# Substitutions in a minibinder against a Cohnella BclA domain

A phenylalanine on an exposed β-strand marks the binding site on the target, a BclA C-terminal domain-containing protein from Cohnella sp. CIP 111063. All structures and binding effects here are a model's plausible estimates, and none is measured.

Target sequence: MALVTGASYNQDPGVGRGYFSSFEPLGTNGTVQINNSNVPVRLVITRYGGLPPFEVDIPGNSTFAVSINHIQTIGVLNIGGLIASGSVNLFIPE

Starting 66-residue minibinder: MRIELTVFDDERREKLIFEADEKGRVYDNGEKIALVKKSDDDYILINMSKDNLEKLGGLNVKIREV

Folding the sequences together gives this model.
């Protein structure tokens, strides 16, 4: 198990921030995890290789994980009306 | 579908095997603990409450199909 990055987020309503960018043209394969507090957020993962962005709305008080290939960027957008908080982590295989 | 959850923190790690039903629901001791969705090989998703993750013994989770 290898953590590539882990970050805490604390974002005002409507604020989106990026927490990871890959410098490799084929991107990073791994598992992206969100531990979200009580305010809904949108996870946005852009991908290399002409693949469409992965987007999912994550409800409050939940954990969400996605195993996904060709990661270019990982971002979190506060889609709620209050300050959103939580953590975003990227784990690679092995 | 059959999934492996790796539930972990810096000091400990557990691998747990669960069976998801045809609607992606995962049960532990008769209680629904998660919802799993698989897309055409692009990704595998899991959604669970923070309380259920903590009950499984960790702060972090990885998923793979087995």
């Amino acid at each position: 198990m290898a953590l590539v990055t882990g970050a805490s987020y604390n974002q005002d309503p409507g604020v989106g921030r990026g927490y990871f960018s890959s410098f490799e043209p084929l991107g990073t394969n791994g598992t992206v995890q969100i531990n979200n507090s009580n305010v809904p957020v949108r996870l946005v993962i852009t991908r290399y290789g002409g693949l469409p962005p992965f987007e999912v709305d994550i409800p409050g008080n939940s954990t969400f994980a996605v195993s996904i290939n060709h990661i270019q960027t990982i971002g979190v957008l506060n889609i709620g009306g209050l300050i959103a908080s939580g953590s975003v982590n990227l784990f690679i295989p092995e | 579908m059959r999934i492996e959850l790796t539930v972990f923190d810096d000091e400990r790690r557990e691998k747990l095997i669960f069976e998801a039903d045809e609607k992606g629901r995962v049960y532990d001791n008769g209680e629904k603990i998660a919802l799993v969705k698989k897309s055409d090989d692009d990704y595998i998703l899991i959604n669970m409450s923070k309380d259920n993750l903590e009950k499984l013994g960790g702060l972090n989770v990885k998923i793979r199909e087995v």

That phenylalanine is target F64. The binder's fifth strand runs alongside it, with I44, I46 and M48 forming backbone hydrogen bonds to target S67, A65 and T63, while binder L45 and N47 rest against F64 itself. The binder's helix, sixth strand and F8 cover neighbouring surface. Each candidate is built on the best design so far, called the working design, and compared with it.

## I46V

Against the starting design, I46V is at a predicted disadvantage. Binder I46 pairs through its backbone with target A65, whereas the valine candidate cannot be placed reliably. Losing a methylene may loosen the local packing in this sequence, and I46 stays.

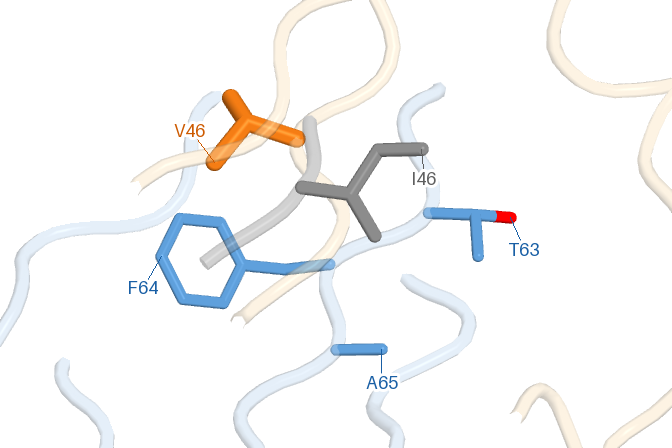
I46V is overlaid on the earlier pose near target T63, F64 and A65, with the old side chain gray, the new one orange and target residues blue. The close-ups each come from a single predicted structure, whose polar contacts are dashed; a bond that most other predictions lack is treated as absent in the text.

## V61I

V61I is a predicted gain for binding and enters the working design. On the sixth strand, valine makes a backbone hydrogen bond to target Q33, while isoleucine only grazes target T31, Q33, T63 and A65. The larger side chain may fill spare room, though such light contacts are thin evidence.

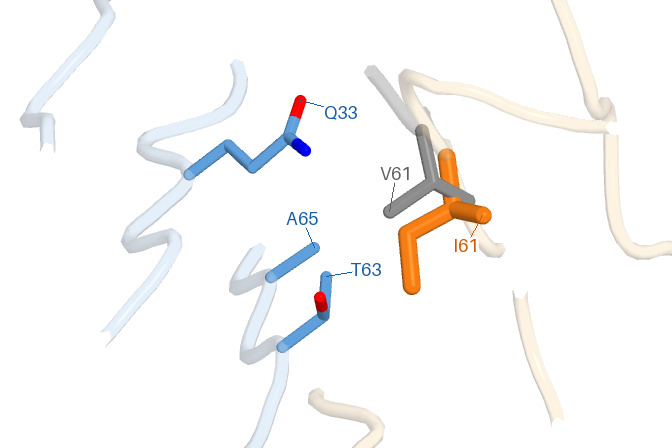
V61I is shown with target Q33, T63 and A65.

## L59D

The L59D candidate's predicted affinity is maintained. The backbone of L59, on the sixth strand, bonds to target Q33, and aspartate only brushes target Q33 and N35. This side chain seems to contribute little, and L59 is retained.

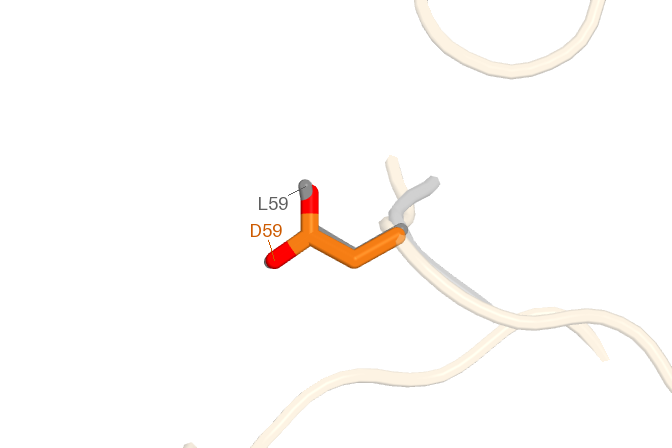
L59D is shown with no target residue near enough to draw.

## I63L

Versus the working design, I63L is predicted to be the weaker binder. Both residues make the same backbone hydrogen bond from the sixth strand to target S67, so the contacts do not explain the loss. The substitution is dropped.

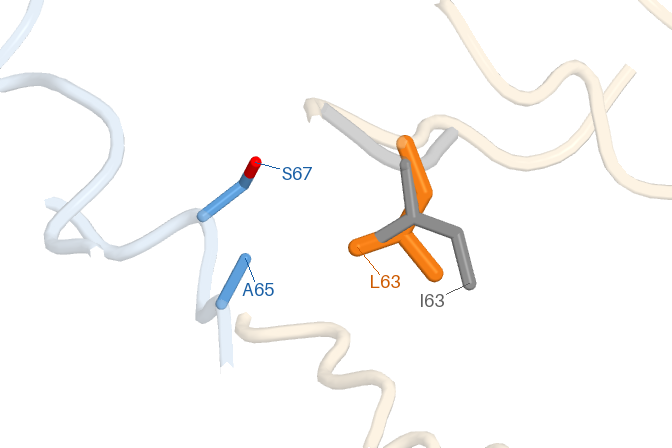
I63L is shown beside target A65 and S67.

## F8Y and N47D

With F8Y and N47D, the predicted advantage goes heavily to the working design, which is kept. Binder F8, on the first strand, lies against target M1 and F91, while N47 hydrogen-bonds to target S62 and touches F64. The candidate has no dependable bound arrangement. A hydroxyl or a charge may be costly beside these nonpolar residues, but the two effects cannot be separated.

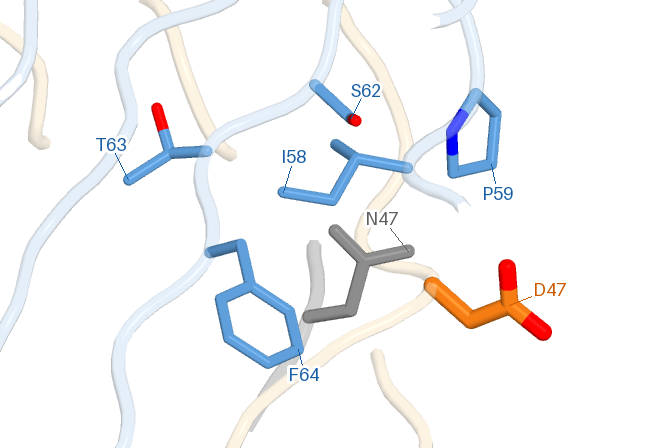
N47D is overlaid on the earlier pose among target I58, P59, S62, T63 and F64.

## S49P

S49P is a modelled gain for binding and is carried forward. Serine and proline both skim target N61 and S62 at the end of the fifth strand, but binder K50 now also contacts target N35. Proline restricts the backbone and may help position the adjoining helix.

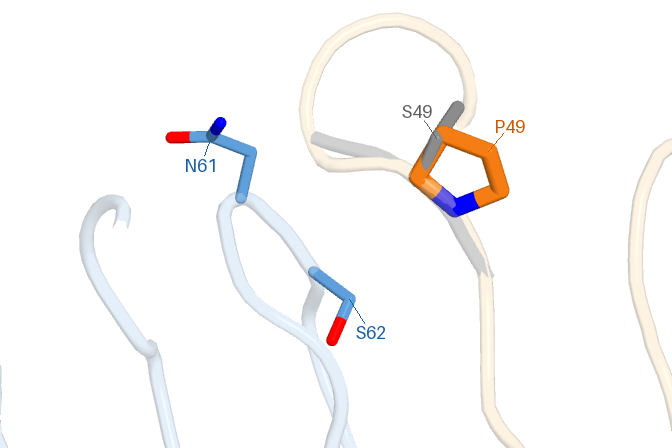
S49P is shown next to target N61 and S62.

## I44V and L53M

With I44V and L53M, predicted affinity falls sharply. In the working design, I44 pairs with target S67, and L53 reaches from the helix to target T63. The candidate's placement is uncertain, so the damage cannot be traced to either the shorter valine or the more flexible methionine. Neither is kept.

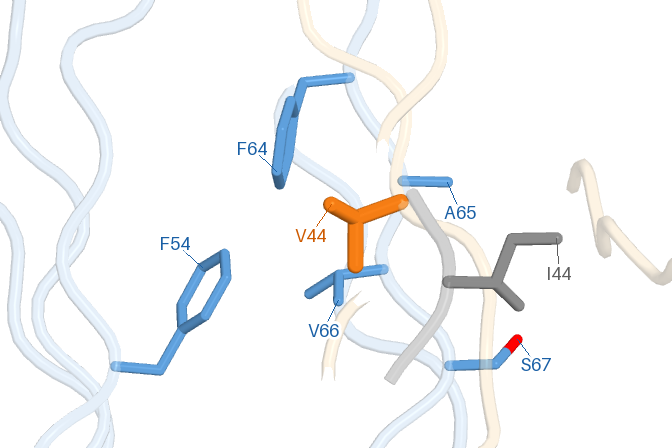
I44V is overlaid on the earlier pose near target F54, A65, V66 and S67.

## M48S

M48S is expected to bind far more weakly than the working design and is discarded. Binder M48 pairs with the backbone of target T63, and no convincing complex forms with serine. Serine has the same backbone groups, which suggests that methionine's bulk or strand preference supports the pairing.

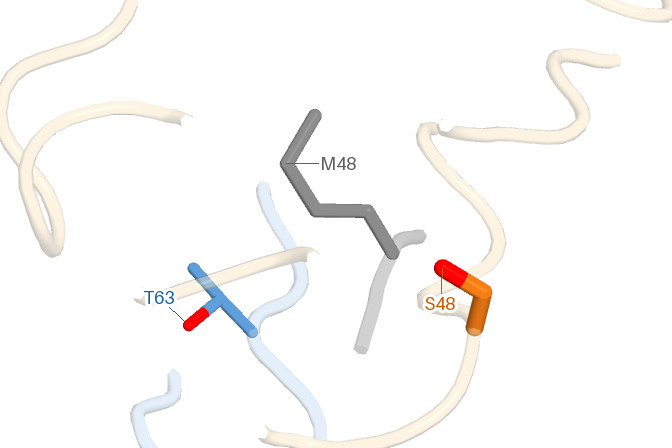
M48S is overlaid on the earlier pose beside target T63.

## I46M

Between I46M and the working design, the prediction strongly favors the working design. Isoleucine pairs with target A65, but the methionine candidate finds no reliable position and is dropped. Methionine lacks the β-branching that may help hold this strand extended.

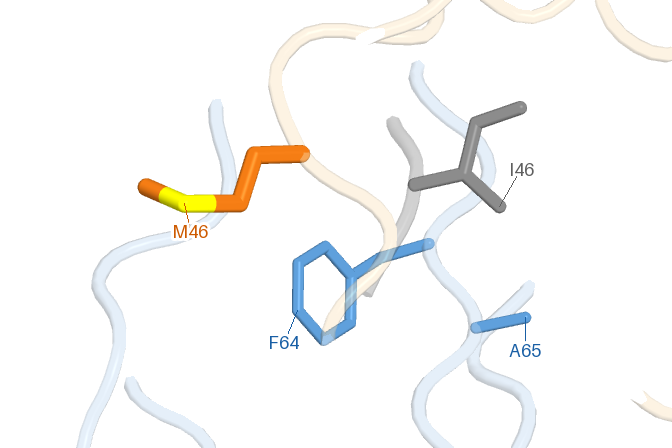
I46M is shown with target F64 and A65.

## N47L

N47L is a computed gain for binding and is adopted. Asparagine hydrogen-bonds to target S62 and the T63 backbone while touching F64. Leucine gives up those bonds and sits against target P59 and F64, suggesting that nonpolar coverage is worth more here. Binder R13 and I46 also gain packing with target M1 and A65, respectively.

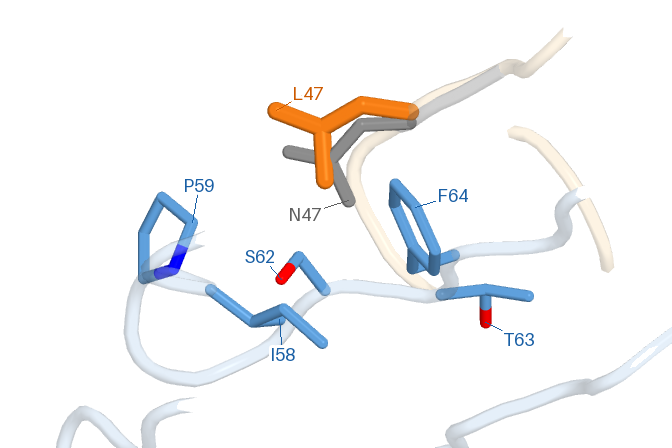
N47L is shown among target I58, P59, S62, T63 and F64.

## I44H and M48Q

Modelled affinity drops steeply with I44H and M48Q. The original residues pair with target S67 and T63 at opposite ends of the shared strand segment, and the candidate has no trustworthy placement. Either of the more polar side chains could unsettle that pairing, and both are rejected.

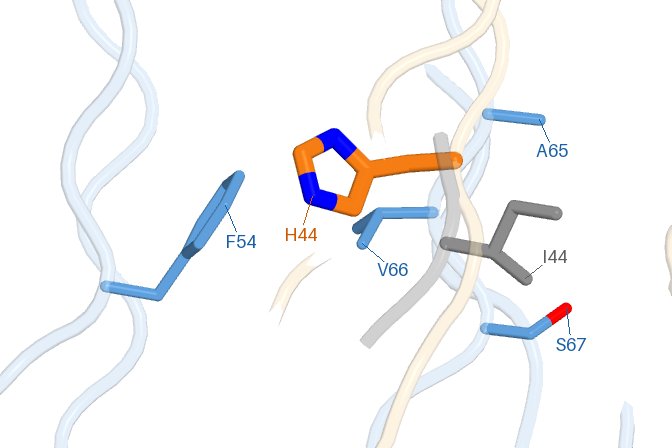
I44H is overlaid on the earlier pose near target F54, A65, V66 and S67.

## K62V

K62V is predicted to be the stronger binder and becomes the working design. Lysine, on the sixth strand, contacts target M1 and T31. Valine keeps both and adds F91, and its compact, strand-favoring side chain plausibly suits this largely nonpolar patch. Elsewhere, binder L59 gains a backbone hydrogen bond to target N35, while R13 leaves target M1 and N60 loses its bond to target Q33.

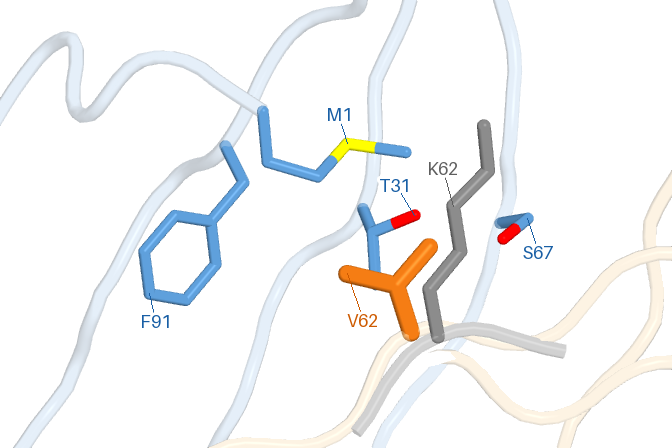
K62V is shown with target M1, T31, S67 and F91.

## L47F

L47F against the working design is a predicted tie, so leucine remains. Phenylalanine keeps the contacts with target P59 and F64 and extends to V56, so there appears to be room for a ring. Target Q33 gains a hydrogen bond with binder N60 but loses one with L59.

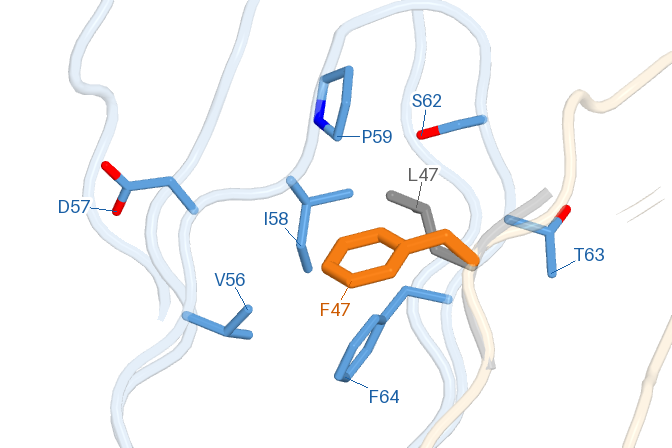
L47F is shown near target V56, P59 and F64.

## L45Y and L53F

Together, L45Y and L53F are computed to be binding-neutral and are not adopted. Tyrosine covers target F54, F64 and V66 as leucine does, and phenylalanine adds target N35 to the helix's contact with T63. Packing against target A65 passes from binder I46 to I61, while K50 loses its bond to the target N36 backbone and its contact with S62. These gains and losses may cancel.

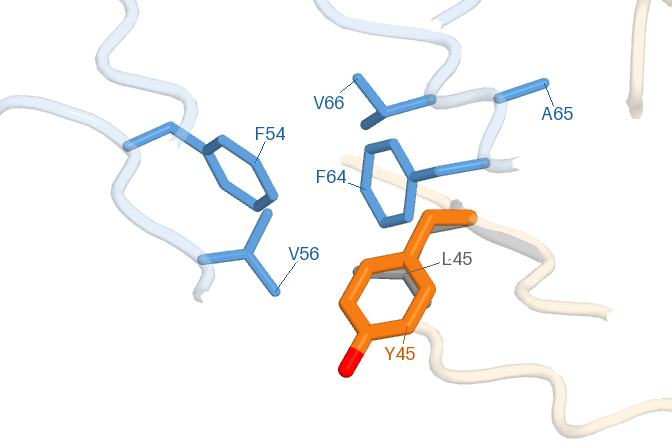
L45Y is shown against target F54, V56, F64 and V66.

## I44A and L47F

Predicted affinity decreases greatly with I44A and L47F, and the pair is discarded. Alanine preserves the backbone bond to target S67, and phenylalanine adds target V56 and I58 to P59 and F64, although binder L59 loses its bond to target N35. Because L47F alone is neutral in the same working design, I44A is the likely cause. The strand may need side-chain bulk at position 44.

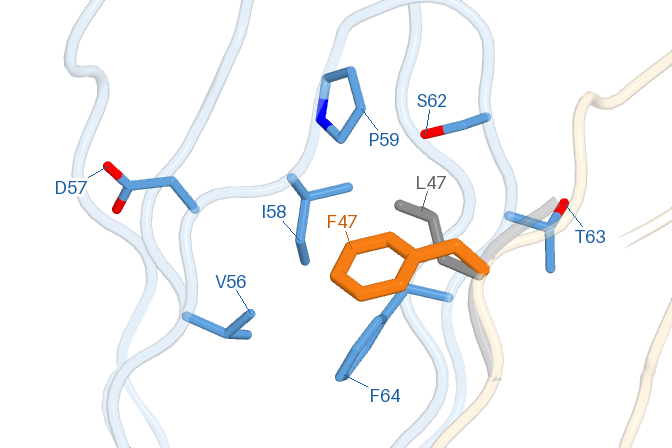
L47F is shown with target V56, I58, P59 and F64.

## I46V and I63P

The I46V and I63P candidate is expected to bind more strongly than the working design, and both substitutions are kept. Valine retains the backbone bond and packing with target A65. Proline retains the backbone bond to target S67 and adds its own contact with A65. Binder N60 regains its bond to target Q33, while L59 loses its bond to target N35 and V62 leaves target F91.

I46V alone is unfavorable in the starting design, so proline may complement the smaller valine around A65. The intervening substitutions could also matter, and neither change is isolated here.

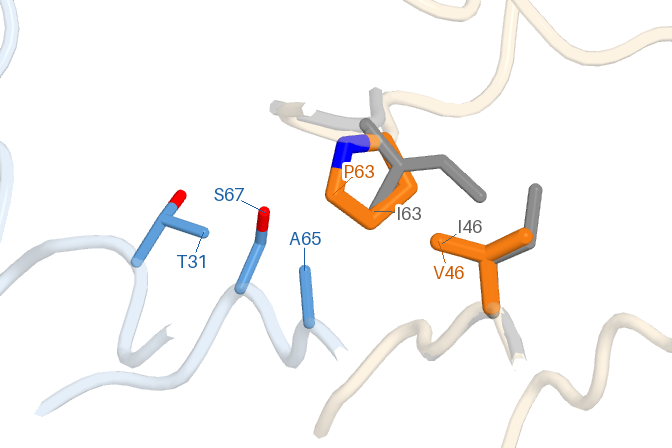
I46V and I63P are shown with target T31, A65 and S67.

## I61S

Against I61S, the working design holds a large predicted advantage and is retained. The I61 backbone bonds to target Q33, whereas the serine candidate cannot be positioned with confidence. With isoleucine also favored over valine, nonpolar bulk appears to matter here.

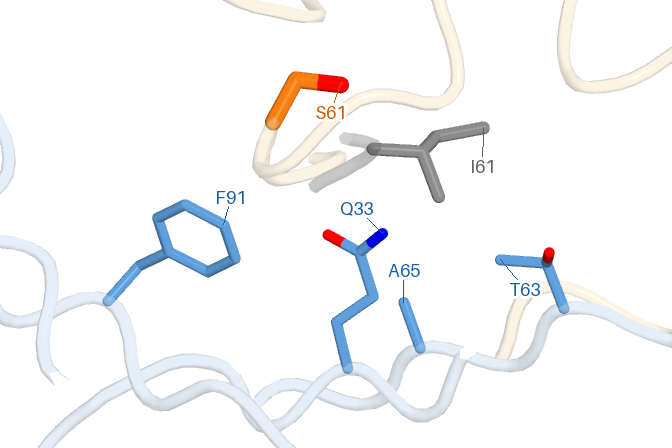
I61S is shown among target Q33, T63, A65 and F91.

## L45M

L45M is modelled as binding-neutral, and leucine stays. Both side chains lie against target F54, F64 and V66, although binder N60 loses its hydrogen bond to target Q33. This hydrophobic patch seems to accept several shapes.

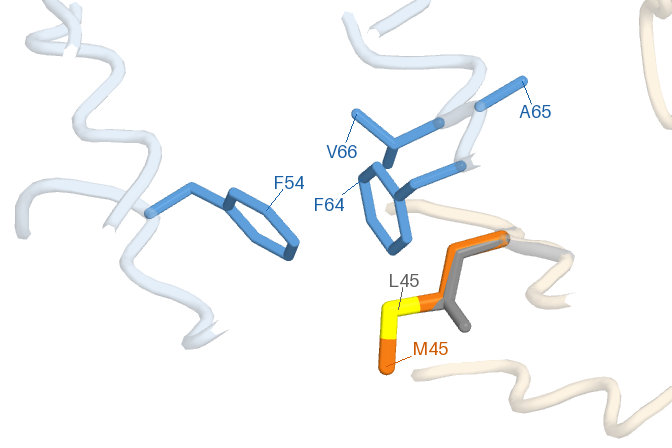
L45M is shown against target F54, F64, A65 and V66.

## The design with I46V, N47L, S49P, V61I, K62V and I63P

The best design overall carries these six substitutions. It is predicted to bind far better than the start, through a confidently modelled interface.

Final sequence: MRIELTVFDDERREKLIFEADEKGRVYDNGEKIALVKKSDDDYILVLMPKDNLEKLGGLNIVPREV

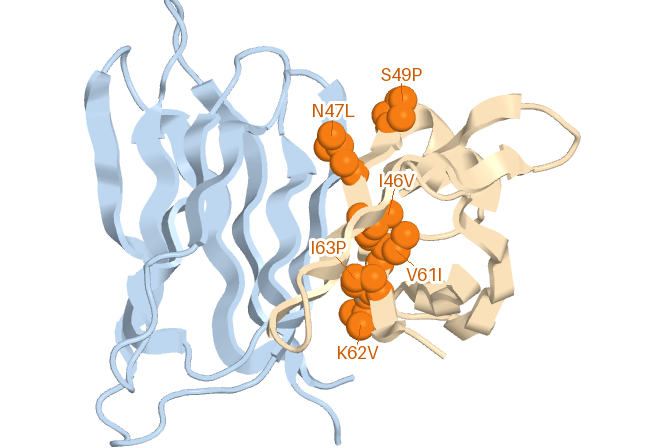
The final complex shows the target in pale blue and the binder in pale orange, with side chains that differ from the start as orange spheres.

The predictions favor a binder strand that pairs with target S67, A65 and T63 through positions 44, 46 and 48. Although these are backbone bonds, the side chains matter: isoleucine is favored at 44, methionine at 48 and a β-branched residue at 46, where valine succeeds only in the later sequence containing P63. On the strand's other face, Y43 covers target F54, V66 and I68, and sizeable hydrophobic residues at 45 and 47 flank target F64. Leucine suffices at both, with no evident benefit from aromatic rings.

On the sixth strand, the predictions favor nonpolar residues: isoleucine at 61, valine at 62 against target M1 and T31, and proline at 63 over target A65 in company with V46. Binder F8 covers target M1 and F91, and proline is preferred at 49. Polar contacts complete the modelled interface, linking binder D42 to target R47 by a salt bridge, K50 to target N36 and N61, and N60 to target Q33, though these binder positions are untested.

The predictions disfavor serine at 48 or 61, methionine at 46, leucine at 63 and, by inference, alanine at 44. They also weigh heavily against F8Y with N47D, I44V with L53M, and I44H with M48Q, without showing which member of each pair is responsible.